Reading an antibody interface on a bacterial DUF6794 protein

The surface this antibody covers is made of helices and the loops between them, with acidic, polar and hydrophobic side chains lying close together. It belongs to a bacterial DUF6794 domain-containing protein, and the binder is an Fv, a pair of heavy and light variable domains. All structures and binding changes here are computed, not measured.

Target sequence: MGTDKPQNIEEAVSIVIDAMLSDQKEHLRQIREEDLINEHFGFSLWVRNLLGHWVPPTPEGEGYNPAHPDDISGEITEMIWRRLQNED

Starting design: VH: EVQLVQSGAEVKKPGDSLKISCKGSGYDFTESLIGWVRQKPGKGLEWMGIIIPFDSDTRYSPSSLGQVSISVDKSISTAYLQWSSLKASDTAMYYCARRNFGQPTSPEEKYRIYWGQGTLVTVSS VL: QSVLTQPPSVSAAPGQKVTISCSGSNSNIGTAYVSWYQQLPETAPKLLIYENNKRPSGIPDRFSGSKSGTSATLGITGLQTGDEADYYCGTLDKKSRFSVFGTGTKVTVL

This is the structural model for those sequences.
Amino acid sequence: MGTDKPQNIEEAVSIVIDAMLSDQKEHLRQIREEDLINEHFGFSLWVRNLLGHWVPPTPEGEGYNPAHPDDISGEITEMIWRRLQNED
Amino acid sequence: EVQLVQSGAEVKKPGDSLKISCKGSGYDFTESLIGWVRQKPGKGLEWMGIIIPFDSDTRYSPSSLGQVSISVDKSISTAYLQWSSLKASDTAMYYCARRNFGQPTSPEEKYRIYWGQGTLVTVSS
Amino acid sequence: QSVLTQPPSVSAAPGQKVTISCSGSNSNIGTAYVSWYQQLPETAPKLLIYENNKRPSGIPDRFSGSKSGTSATLGITGLQTGDEADYYCGTLDKKSRFSVFGTGTKVTVL
């Protein structure tokens, strides 16, 4: 994904939403917020693979990137879940 | 209809190499998380490691790291567990296990682990 | 590495009740779903309970699960000789990003 890779997490969320099937969206929408952690080896793993282990760019002024792809995909999952709740 | 079929039982000597296999069918191999579980005689279940066939991302338990190799061949939907030099303490039943991470399923199937039938490895002098 | 602690064994007469505890931490049982597996002699493990307290189709209601804080419990009522097996809890550990099993409990019917 050379020129297509996201520059920030909001772009990453948009890429994932655009790739989701309607059945995936409906399934995710039905999960309670407190249960989203259980997607670690489910939907969140799918997200990580879709984005090629993407993490946000290294923060300005830091010599290393502290982000872990599994944590980022979990955050993206929560953000998508929240968007799907608001599509009423 | 998800099936995991493992290679047959092995009788080996210390120092031998060994590669055992787990062939999957009835599911999308690239949307799977495949793991290997060891059960030594009279003991409990222990995760040895997992592999995500999509990108071959492999993670080992501390006790298995450096002791065994996990790999996949996506073209034949098969996962492997491999030793370069077996020890008597490797005598155990080895299960492959699979879960899906991609597709919506029924609630009971969502977090379900499917198991192979097991491969008994006996290492004795 | 994280481990879920279970009693090594429990036993009771036919028809009685046994409970099996599974003790973990905030990084596993305290945050993630608990599953329970039954392993009959010489067989692969079988899913018994998922999502802390739900039964798959075909599992009788004399098997029950619960979770409180960082501990989970499997209950078996109306104990039958066919229930002699090893029982394992399992869950995700968020800190290690790895799944873990409990130490296992052998159920003996007296």

Binder residues carry H: for the heavy chain or L: for the light chain, and unprefixed residues belong to the target. Numbering runs sequentially along each chain. Every trial builds on the current lead, initially the starting design, and is compared with it.

Q: What does methionine in place of L:Tyr33 do to target engagement?

A: Weaker engagement is predicted, so tyrosine stays. In CDR-L1, it rests against Asp35 and Asn38, hydrogen bonding to the first and making a backbone hydrogen bond with the second. The variant cannot be placed reliably on the target, perhaps because methionine offers neither ring nor hydroxyl.

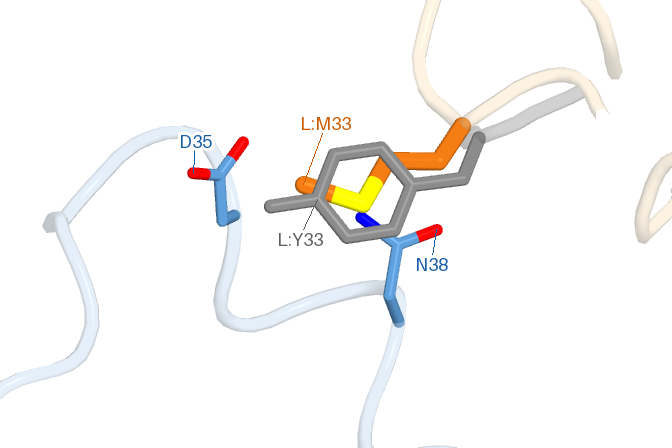
Methionine in place of L:Tyr33 beside Asp35 and Asn38, with the old side chain gray, the new one orange and target residues blue. These views use one predicted model apiece and draw its polar contacts as dashes; the description keeps to bonds found in a majority of the models.

Q: Gain, loss or no change from leucine in place of H:Ile50 together with arginine in place of H:Asp57?

A: A predicted loss, and neither is kept. In CDR-H2, H:Ile50 touches Phe41, while H:Asp57 meets His53 and forms a salt bridge with Arg48. Reversing that charge could repel Arg48, but the variant's placement is uncertain and either substitution could be responsible.

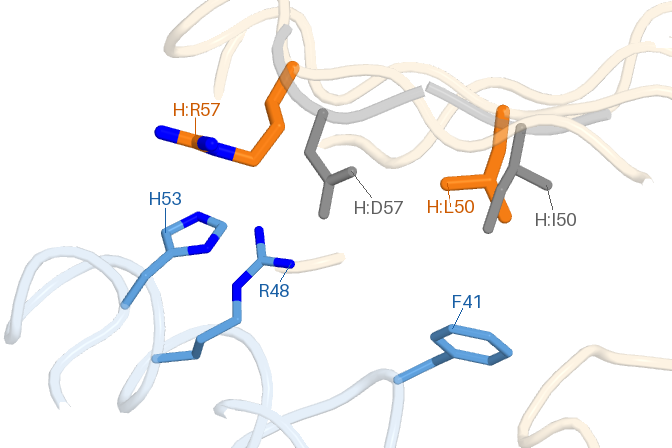
Leucine in place of H:Ile50 and arginine in place of H:Asp57, overlaid on the earlier pose with Phe41, Arg48 and His53.

Q: Does phenylalanine in place of both H:Gln103 and L:Leu92 weaken or strengthen the association?

A: It strengthens the modelled association, and this variant becomes the current lead. In CDR-H3, glutamine has no consistent partner, whereas H:Phe103 nestles among Gln24, His27, Leu28 and Phe43 and makes a backbone hydrogen bond with Gln24. In CDR-L3, L:Phe92 keeps leucine's contacts with His40 and Phe41 and adds Ile37. Extra buried surface plausibly outweighs losses elsewhere, including H:Lys110's hydrogen bond to His27, though this trial cannot divide the credit.

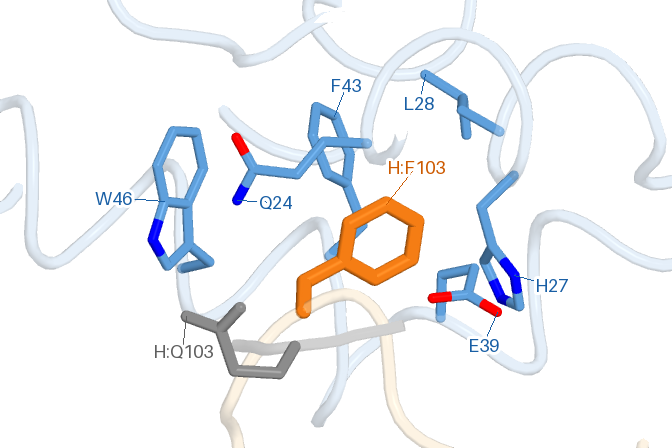
Phenylalanine in place of H:Gln103, with Gln24, His27, Leu28 and Phe43.

Q: With valine in place of L:Tyr33, is the binder stronger or weaker than the current lead?

A: Weaker, by prediction, so valine is dropped. It preserves the contact and backbone hydrogen bond with Asn38 but loses Asp35, and L:Phe92 slips off Ile37. Together with the methionine result, this suggests that tyrosine's reach and hydroxyl suit the acidic Asp35.

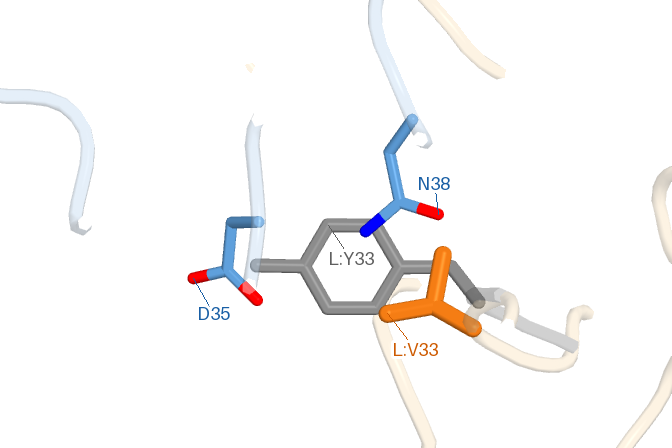
Valine in place of L:Tyr33, with Asp35 and Asn38.

Q: Tighter or looser binding with phenylalanine in place of H:Pro104 and leucine in place of L:Phe92?

A: Looser, as computed, and both are discarded. Proline lies against Gln24 and His27, but its replacement reaches only Gln24. Leucine gives up Ile37. H:Phe103 also loses Leu28 and its backbone hydrogen bond, so the rigid proline may position its neighbor, although the substitutions' effects are not separated.

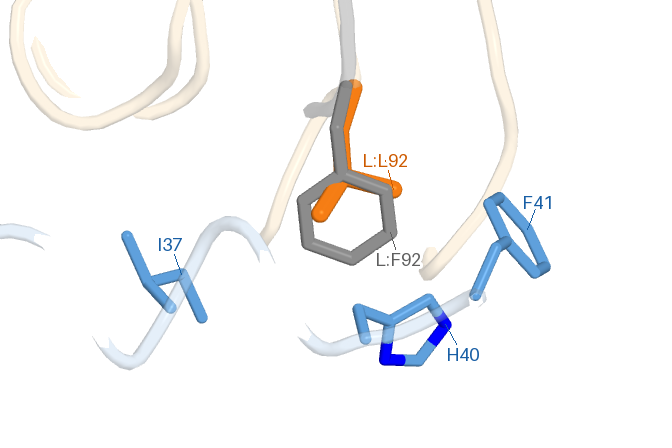
Leucine in place of L:Phe92, with Ile37, His40 and Phe41.

Q: True or false: arginine in place of H:Ile52 leaves predicted binding unchanged.

A: False; predicted binding is far weaker, and isoleucine stays. This CDR-H2 residue makes a hydrophobic contact with Leu45. A long, charged arginine probably suits that spot poorly, especially with Arg48 nearby, but no dependable complex emerges to confirm this.

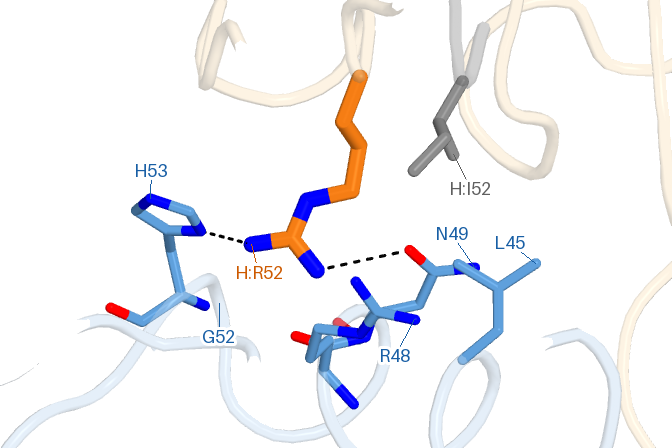
Arginine in place of H:Ile52, with Leu45, Arg48, Asn49 and His53.

Q: How does proline in place of H:Phe101 affect target engagement?

A: Engagement is expected to weaken, so proline is set aside. Both residues touch Leu45 from CDR-H3, but with proline, H:Phe103 loses His27 and its backbone hydrogen bond, and CDR-H2 contacts shift around His53. Proline's restricted backbone may distort the loop.

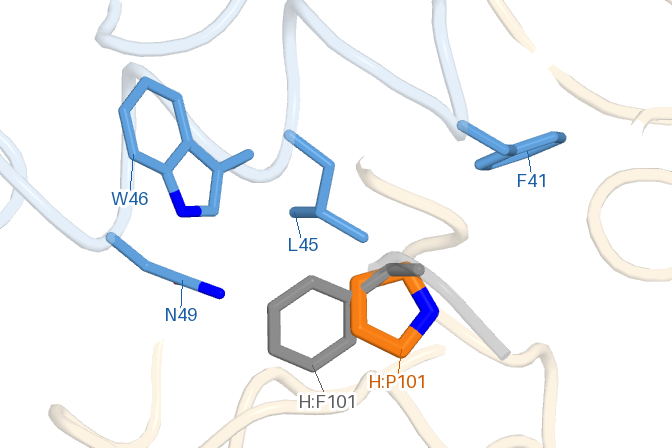
Proline in place of H:Phe101, with Phe41, Leu45, Trp46 and Asn49.

Q: Gain, loss or no change from leucine in place of H:Arg59?

A: A large predicted loss, so arginine remains. Despite sitting near the similarly charged Arg48, this CDR-H2 residue forms a salt bridge with Asp70. Leucine cannot make that bridge, which may explain why the variant finds no convincing position on the target.

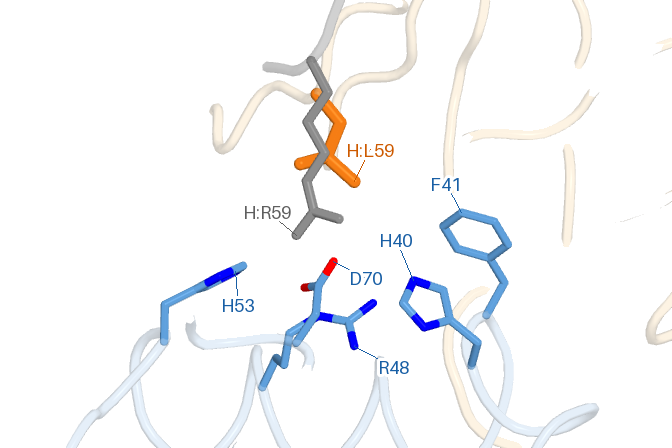
Leucine in place of H:Arg59, overlaid on the earlier pose with His40, Arg48 and Asp70.

Q: Does glutamate in place of H:Phe103 weaken or strengthen the association?

A: It greatly weakens the modelled association and is rejected. The ring sits among Gln24, His27, Leu28 and Phe43, and burying a negative charge in this partly hydrophobic patch is probably costly. The variant's own contacts are too uncertain to interpret.

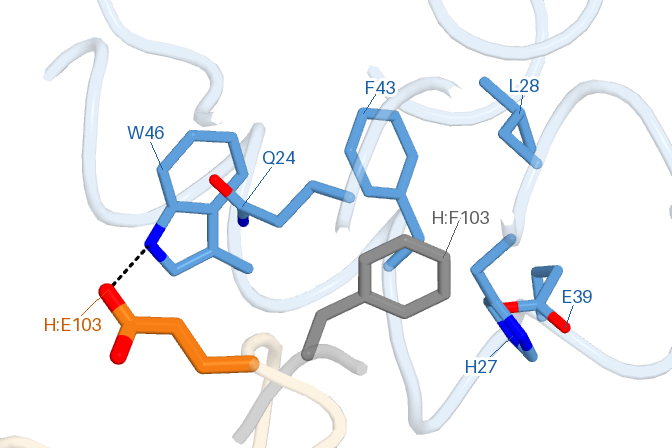
Glutamate in place of H:Phe103, with Gln24, His27, Leu28, Glu39 and Phe43.

Q: Does valine in place of H:Ile50 make a stronger binder or a weaker one?

A: A weaker one in the prediction, leaving the current lead unchanged. Isoleucine leans on Phe41, and valine, one carbon smaller, may fill that space less well. Without a trustworthy bound structure, that explanation is tentative.

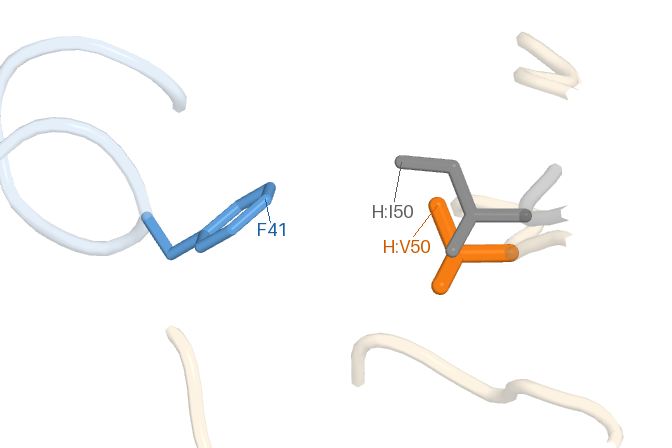
Valine in place of H:Ile50, with Phe41.

Q: Tighter or looser binding with valine in place of H:Thr105?

A: Tighter, as modelled, and valine is carried forward. Threonine only grazes His27, and valine, with a methyl instead of the hydroxyl, has no lasting target contact. Nearby H:Phe103 now reaches the target's Ile31, so the benefit may come indirectly through the shape of CDR-H3.

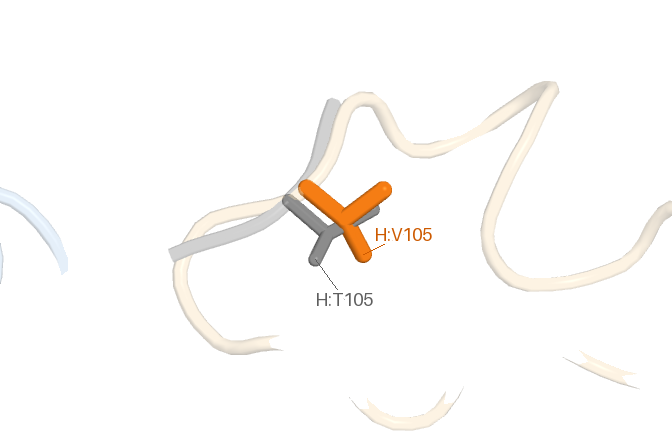
Valine in place of H:Thr105, with no target residue close enough to draw.

Q: True or false: tyrosine in place of H:Phe54, with proline in place of H:Tyr111, leaves predicted binding unchanged.

A: False; predicted binding falls, and neither is adopted. In CDR-H2, either ring touches Asn49. In CDR-H3, proline loses tyrosine's glancing contact with Asn38. H:Arg99 gains Phe41, but H:Phe103 loses Leu28, Ile31 and its backbone hydrogen bond. Proline may disturb the loop, though neither substitution is tested alone.

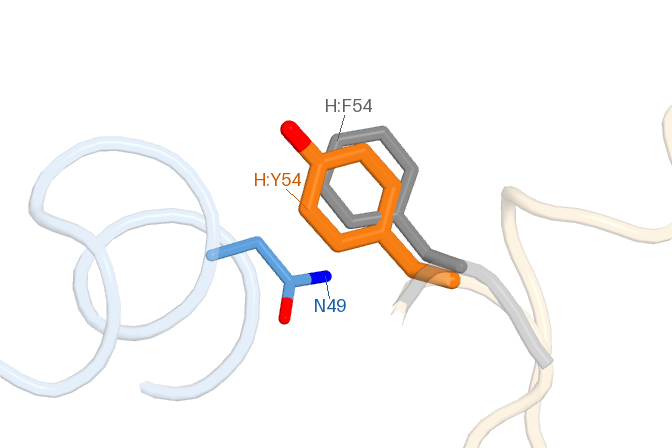
Tyrosine in place of H:Phe54, with Asn49.

Q: What follows for target engagement from isoleucine in place of L:Thr31?

A: Stronger engagement is predicted, and isoleucine joins the current lead. It is larger and more hydrophobic than threonine, yet both merely brush Glu34, Ile37 and Asn38 from CDR-L1. The contacts do not explain this gain.

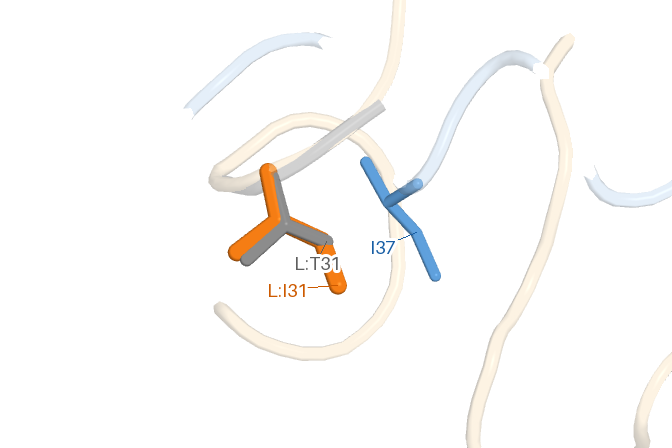
Isoleucine in place of L:Thr31, with Ile37.

Q: Gain, loss or no change from threonine in place of H:Phe101?

A: A computed gain, and threonine is kept. It retains the Leu45 contact and adds Phe41, while L:Arg97 gains a salt bridge with Asp70. A compact side chain may let the surfaces settle together, and proline's earlier result now looks more like a backbone problem than a missing ring.

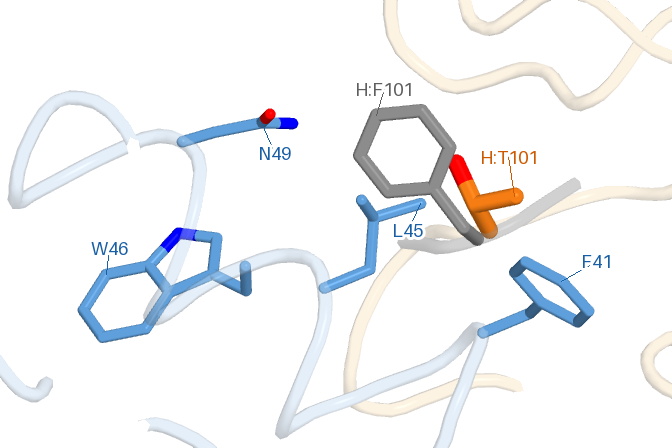
Threonine in place of H:Phe101, with Phe41, Leu45, Trp46 and Asn49.

Q: Does glutamine in place of H:Phe103 weaken or strengthen the association?

A: It weakens the predicted association, so phenylalanine stays. Glutamine keeps Phe43 and picks up Trp46, but abandons Gln24, His27, Leu28, Ile31 and Glu39. H:Thr101 and H:Pro104 lose contacts too. This reversal isolates the value of phenylalanine, whose ring appears to anchor the surrounding loop.

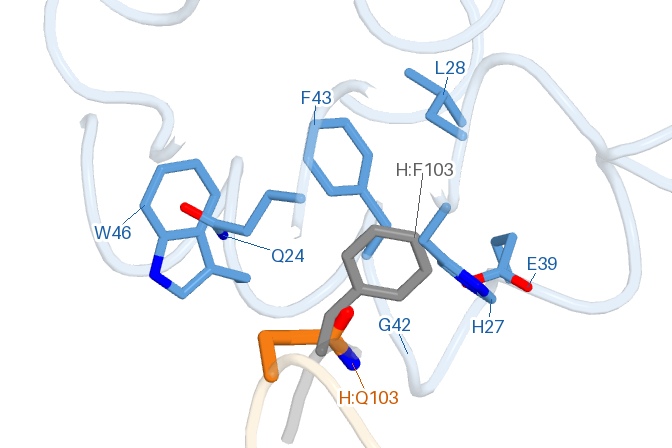
Glutamine in place of H:Phe103, with Gln24, His27, Leu28, Phe43 and Trp46.

Q: With valine in place of L:Ser99, is the binder stronger or weaker?

A: Neither; modelled binding is about the same, and serine is retained. Both residues only skim Phe41 from CDR-L3. H:Asp55 and H:Asp57 gain salt bridges with Arg48 while L:Arg97 loses its bridge with Asp70, changes that may offset each other.

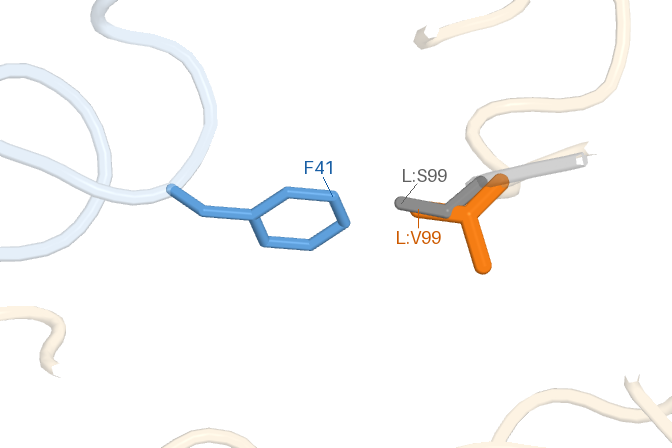
Valine in place of L:Ser99, with Phe41.

Q: Tighter or looser binding with glycine in place of H:Ser56?

A: Neither, really, according to the prediction, so the current lead stands. This CDR-H2 position has no persistent target contact with either residue, which may explain its tolerance. H:Thr101 loses Phe41 without an evident cost.

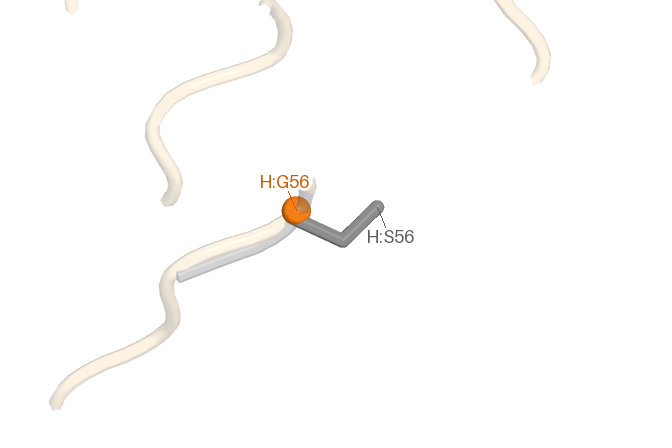
Glycine in place of H:Ser56, with no target residue close enough to draw.

The best design overall carries H:Thr101, H:Phe103, H:Val105, L:Ile31 and L:Phe92. It is predicted to bind far better than the starting design, and its interface is modelled with confidence.

Final design: VH: EVQLVQSGAEVKKPGDSLKISCKGSGYDFTESLIGWVRQKPGKGLEWMGIIIPFDSDTRYSPSSLGQVSISVDKSISTAYLQWSSLKASDTAMYYCARRNTGFPVSPEEKYRIYWGQGTLVTVSS VL: QSVLTQPPSVSAAPGQKVTISCSGSNSNIGIAYVSWYQQLPETAPKLLIYENNKRPSGIPDRFSGSKSGTSATLGITGLQTGDEADYYCGTFDKKSRFSVFGTGTKVTVL

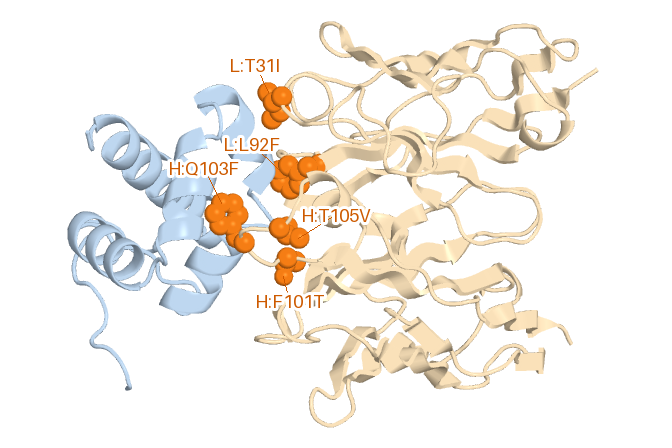
The final complex, with the target pale blue, the binder pale orange and side chains that differ from the start as orange spheres.

Against this target, the predictions favor an aromatic anchor, H:Phe103, in the helical patch around Gln24, His27, Leu28 and Phe43, with H:Pro104 alongside. Around Phe41 and Leu45 they favor the hydrophobic H:Ile50 and H:Ile52 and the compact H:Thr101. L:Phe92 extends this packing to Ile37, although it is only ever changed as part of a pair. Hydrophobic H:Val105 and L:Ile31 help at the margins, for less clear reasons.

The target's acidic residues call for polar partners: the predictions favor a positive H:Arg59 facing Asp70 and the hydroxyl-bearing ring of L:Tyr33 facing Asp35. H:Lys110 and L:Arg97 supply further salt bridges, to Glu39 and to Asp70 and Asp71 respectively, though neither is varied.

The predictions most strongly disfavor arginine in place of H:Ile52, glutamate in place of H:Phe103 and leucine in place of H:Arg59, which suggests keeping charge out of the hydrophobic contacts and preserving it opposite Asp70. They also argue against shortening H:Ile50, giving up the rings of L:Tyr33 or H:Phe103, and putting proline where H:Thr101 sits.